# Minibinder variants against an Actinomycetes tetratricopeptide repeat protein

Target sequence: MQTWGIILATIQQALAGRNDSARAALEACWADTAPDDAAMRCVIAHYLADQQDSLEAEIAWDEQALEAFPSIPDDGLAVIGVPSAARFEPSLRLNLGDGYLRAGRIADARTQVDLARAVARELPPDGYGAMIRGGIERLGERISAS

Starting binder sequence: MKKEISEEVKIVLKALEEIQEAIKNKDPSNESDKNYYILLLWQIFRYLRRIFRDSDDDDFDEEDEEIFKKLRKEILEIFDKLVQ

All structures and binding outcomes here are computed predictions, with no experimental affinity data behind them.

## The middle of helix 2

When binder mutations W42Q and Q43D are made, predicted recognition of the target improves greatly. W42 lies against target A14, L15, Y47, D50 and Q51, and the smaller Q42 retains L15 and Y47. D43 trades a hydrogen bond to target N95 for bonds to target H46, Y47 and Y128, whose side chains can donate to a carboxylate. Binder L39 also gains contacts, suggesting a closer fit, though neither mutation is tested alone. This variant becomes the parent sequence, the base for further mutations.

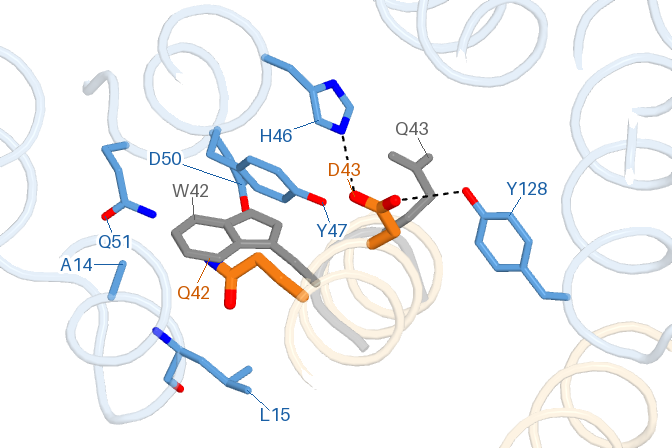
W42Q and Q43D near target L15, H46, Y47 and Y128, with old side chains gray, new ones orange and target residues blue. These views use one predicted model apiece and draw its polar contacts as dashes; the text follows the consensus of the predictions, so the two can differ.

With N35T and R46H in place, modelled binding is weaker than for the parent sequence, which is kept. Binder R46 forms salt bridges with target D50, E58 and D62, whereas H46 reaches only D50. T35 adds target I80 to its contact with target L8. Lost bridges need not be the cause, since a β-branched threonine or a bulky imidazole could also fit poorly.

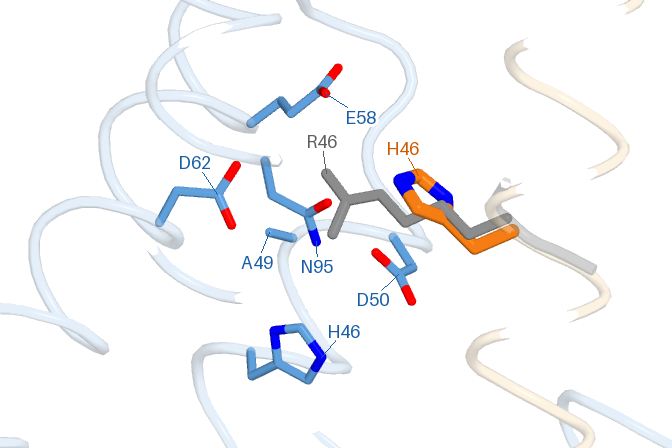
R46H beside target D50, E58, D62 and N95.

The interaction made by the P28V, R50M variant gains predicted strength, and this becomes the parent sequence. Binder position 28, in a loop, makes no lasting target contact either way. M50 gives up arginine's salt bridge to target D98 and hydrogen bond to target N95 but still rests on D98, while binder Y47 gains target L94. A neutral chain may suit a spot near target arginines, although an indirect effect of V28 remains possible.

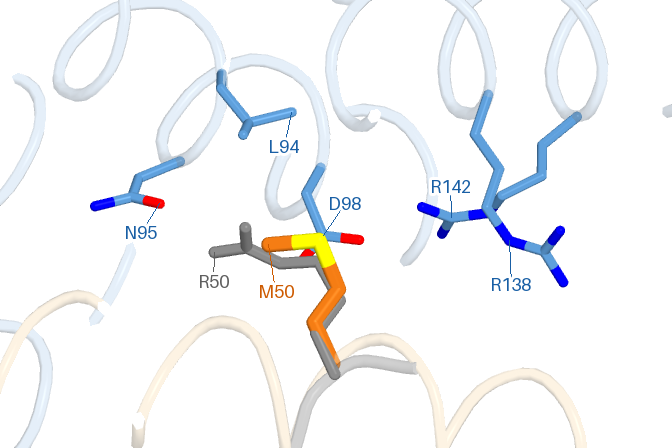
R50M with target L94, N95, D98, R138 and R142.

## Helix 1 and the start of helix 2

For E8W with S32V, the predicted call is much weaker binding, so both are dropped. In helix 1, W8 keeps glutamate's contact with target R138 and spreads onto target M131, G134 and G135. In helix 2, V32 lacks the hydroxyl that lets serine bond to the backbone of target G81, and only grazes that loop. Binder D43 also loses its hydrogen bonds to target H46 and Y128, so the added bulk may shift the binder away from its central contacts.

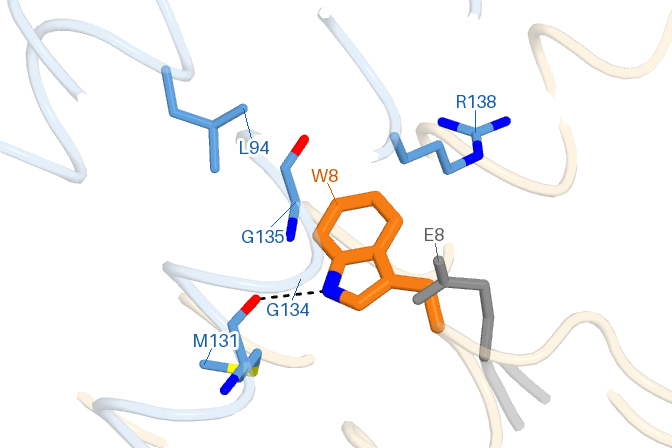
E8W near target M131, G134, G135 and R138.

## Along helix 2 and into helix 3

Together, D43N, D54E and D80A are expected to leave binding about the same, and the parent sequence stays. N43 preserves the hydrogen bonds to target H46, Y47 and Y128, suggesting that bonding geometry matters more here than charge. The longer E54 pairs with target R138 as well as R142, without evident benefit. Binder position 80, in helix 3, stays off the interface.

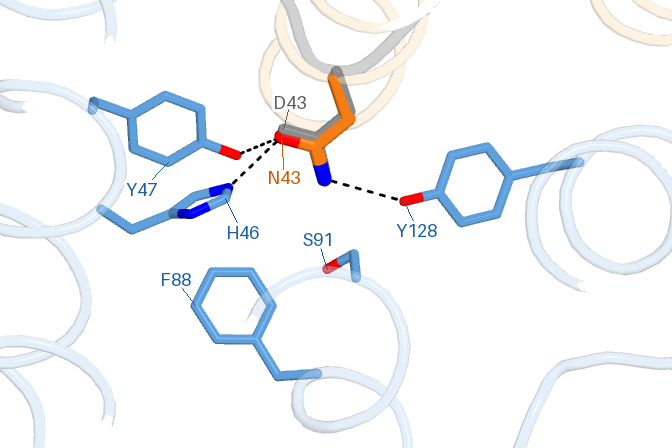
D43N among target H46, Y47 and Y128.

A binder carrying N35D and F45Y roughly matches the parent sequence in modelled binding and is not adopted. D35 touches target L8 as the similarly shaped asparagine does. Y45 reaches target L15, which phenylalanine does not steadily contact in this comparison, but the addition brings no clear gain.

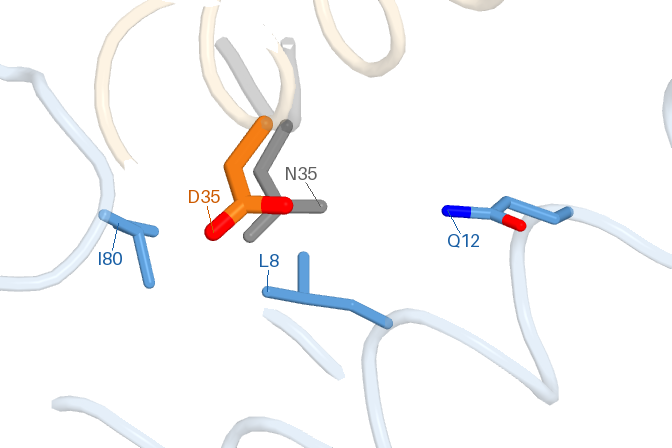
N35D beside target L8, Q12 and I80.

Should Y47Q and L76R be made, predicted recognition continues essentially unaltered, so the parent sequence stands. Binder Y47 covers target L94, M131 and G135; Q47 instead touches target M131 and I132 and hydrogen-bonds to target N95. In helix 3, R76 bonds to the backbone of target A16, which leucine only brushes. New polar contacts may offset the lost aromatic packing.

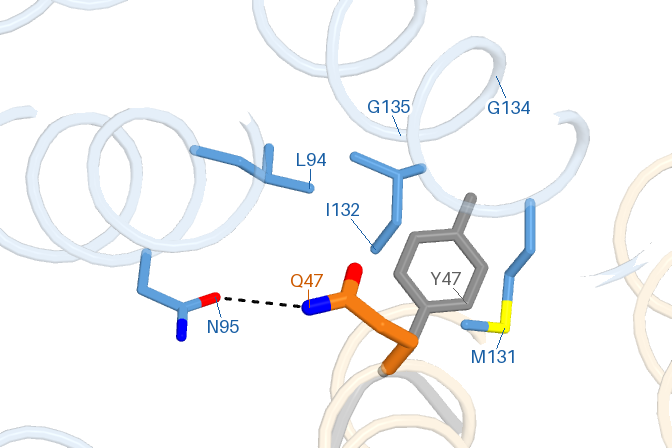
Y47Q with target L94, N95, M131 and I132.

With N35D, L40V and F79L in place, computed binding is stronger, and all three enter the parent sequence. D35 touches target I80 as well as L8. V40 keeps the contact with target Y128, while L79 in helix 3 retains target Q12 and L15 but releases A16. Binder Y36 gains a backbone hydrogen bond with target I80. Smaller hydrophobic side chains may let the binder settle against that target loop. N35D brought no gain alongside F45Y, which hints at the other two mutations without isolating either.

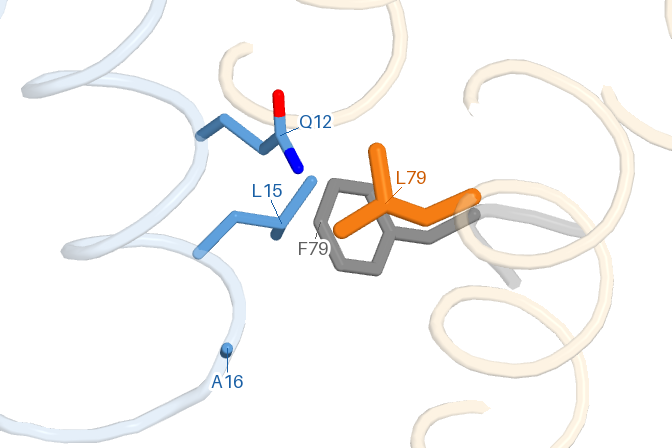
F79L against target Q12, L15 and A16.

## The target's acidic patch and the M131 face

The interaction made by the A22K, R46N variant keeps about the same predicted strength, and neither mutation is retained. Binder position 22, in helix 1, has no stable target contact before or after. N46 touches target D50 but loses arginine's salt bridges to target D50, E58 and D62. Those bridges appear dispensable, perhaps because stripping water from charged groups costs much of what pairing them returns.

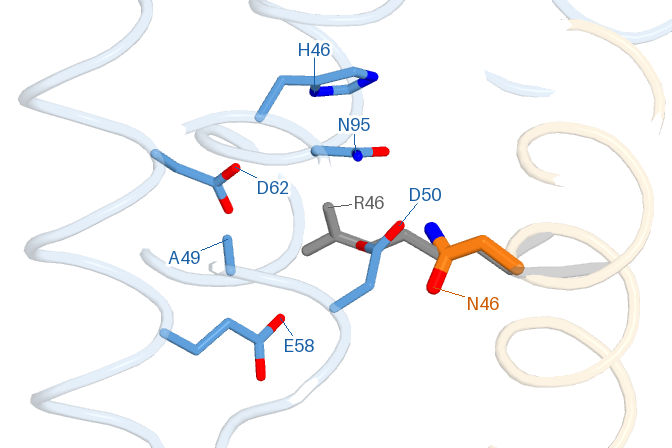
R46N near target D50, E58, D62 and N95.

For A22K, R46N and D59G together, the predicted call is little change, leaving the parent sequence in place. K22 and the binder's loop position 59 lie away from the target. N46 hydrogen-bonds to target D50, and binder R49 exchanges its salt bridge with D50 for a bond to its backbone. Adding the glycine makes no evident difference.

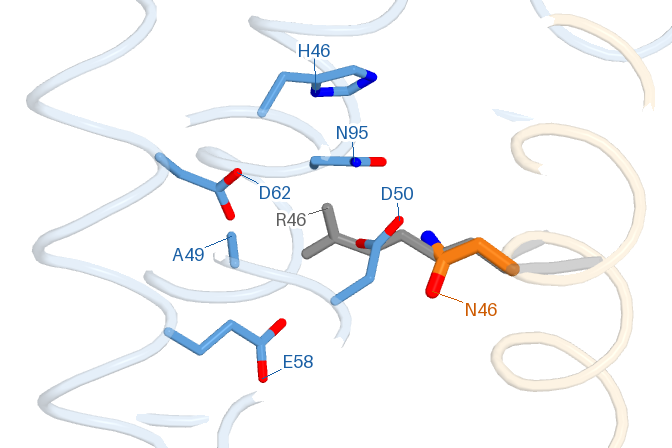
R46N beside target H46, A49 and D50.

The E8D, I44L pair is expected to weaken binding and is discarded. In helix 1, the shorter D8 forms a salt bridge with target R138 in place of glutamate's packing contact. In helix 2, L44 touches target M131 just as isoleucine does. Reach or side-chain shape may matter, but the contacts do not explain the loss.

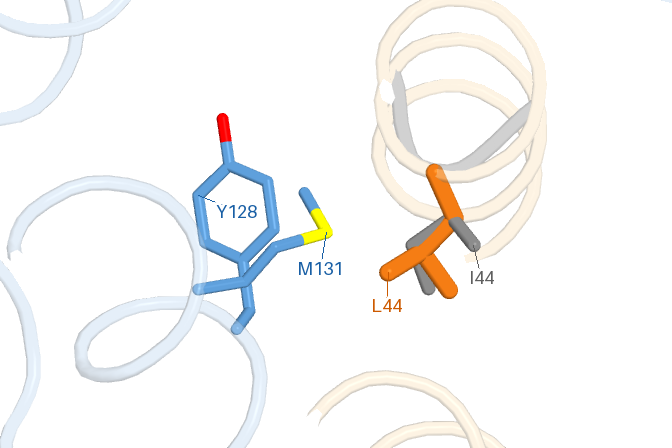
I44L with target Y128 and M131.

A binder carrying R46N and R49K performs about as well as the parent sequence in the prediction and does not replace it. N46 hydrogen-bonds to target D50, while K49 only skims it. Both arginines' salt bridges are gone, reinforcing the inference that this acidic patch does not require charge pairing.

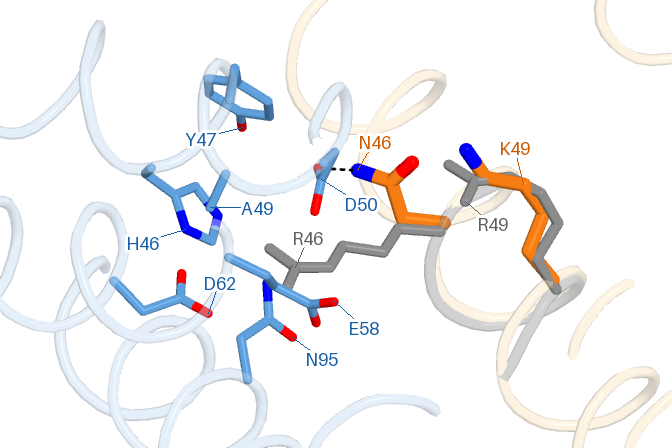
R46N and R49K near target D50, E58 and D62.

Should R46N and I51V be made, modelled recognition remains much the same, and the parent sequence is kept. N46 again substitutes a hydrogen bond to target D50 for the salt bridges. Binder position 51 in helix 2 hardly reaches target R138 with either side chain, so removing a methyl group probably costs little.

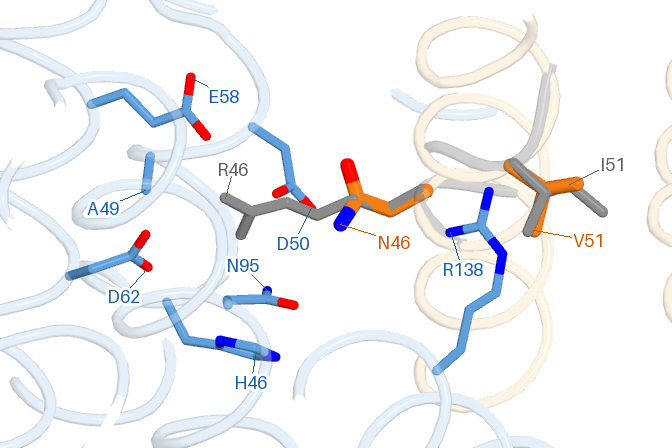
R46N and I51V with target D50, E58, D62 and R138.

## Around the target's first helix and Y128

With I38E, L39V and R53N in helix 2, predicted binding is far weaker, and the variant is set aside. Binder L39 nestles among target L8, I11, Y47 and I80, whereas V39 reaches only I80. E38 loses target Q12 and puts a charge beside the hydrophobic target L8. N53 leaves the interface, giving up the salt bridge to target D98 along with proximity to like-charged target R102 and R142. Lost hydrophobic packing is a plausible cause, though the mutations cannot be separated.

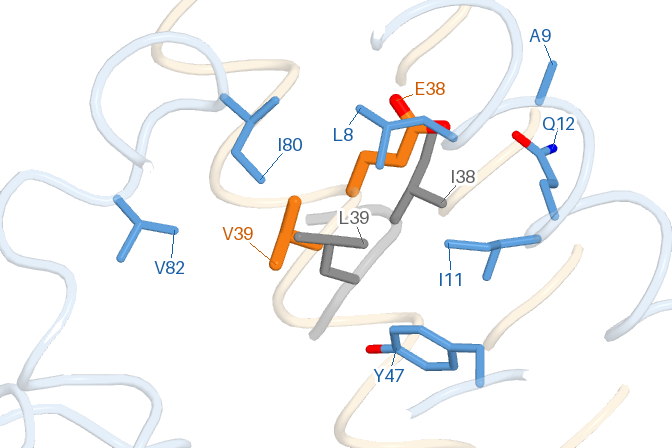
L39V and I38E among target L8, I11, Q12, Y47 and I80.

The interaction made by the A15H, R72Q, L79F variant loses predicted strength, so the parent sequence remains. In helix 1, H15 extends alanine's contact with target G127 to Y128, bonding to its backbone. In helix 3, Q72 loses a faint contact with target A16 and G17, and F79 touches target Q12 and L15 as leucine does. The backbone bond between binder Y36 and target I80 disappears, having appeared in the variant containing F79L. Bulk at 79 or 15 may therefore disturb the fit.

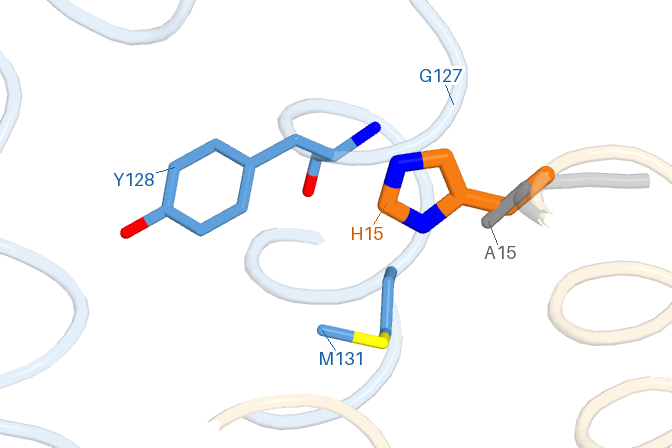
A15H beside target G127, Y128 and M131.

For Q42A with R46N, the predicted call is roughly unchanged binding, and neither is carried forward. A42 still touches target Y47 but loses target I11 and L15 and the hydrogen bond to target D50, to which N46 now bonds. Since R46N variants have consistently been neutral, glutamine's extra contacts appear to add little.

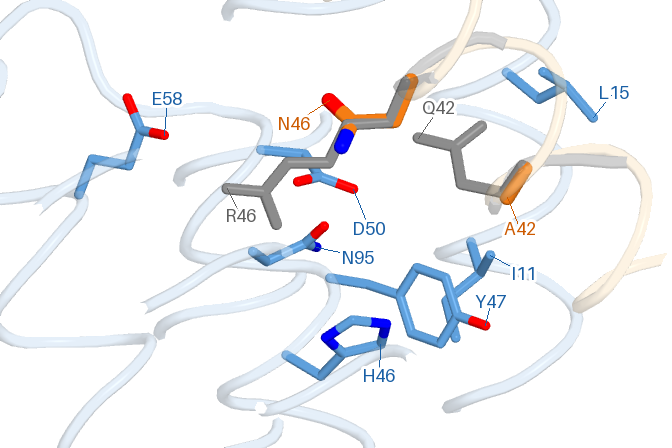
R46N and Q42A near target I11, L15, Y47 and D50.

## What the target wants from a binder

The best design carries P28V, N35D, L40V, W42Q, Q43D, R50M and F79L. It is predicted to bind far better than the start, with a confidently modelled interface.

Final binder sequence: MKKEISEEVKIVLKALEEIQEAIKNKDVSNESDKDYYILVLQDIFRYLRMIFRDSDDDDFDEEDEEIFKKLRKEILEILDKLVQ

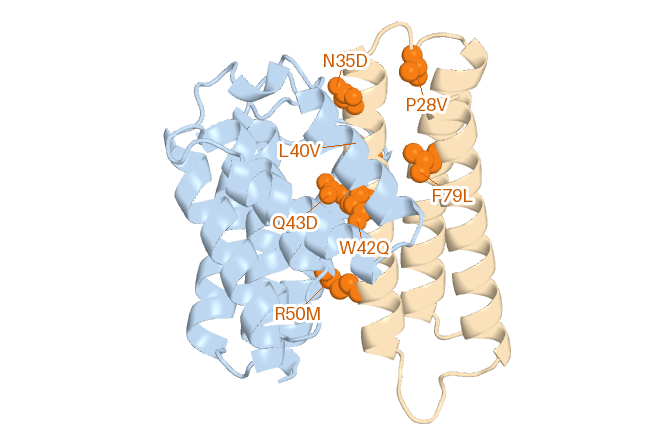
The final complex, with the target pale blue, the binder pale orange and side chains that differ from the start as orange spheres.

The predictions favor an interface carried by helix 2, though the advice for individual positions is inferred from combined mutations. They favor hydrophobic binder I38 and L39 against the target's first helix, Y36 along the target I80 loop, and aspartate or asparagine at 43 to bond with target H46, Y47 and Y128. Glutamine or alanine suits 42, methionine suits 50, and compact hydrophobic residues suit 40 and 79. Binder position 46 accepts arginine or asparagine, and 47 accepts tyrosine or glutamine.

The predictions also favor keeping binder E8, A15, S32, I44 and R53, each changed only in variants that fared worse. They argue against adding bulk on helix 1, restoring large aromatics at 42 or 79, pairing T35 with H46, or shortening L39 while placing a charge at 38. Overall, they appear to reward fit more than additional salt bridges.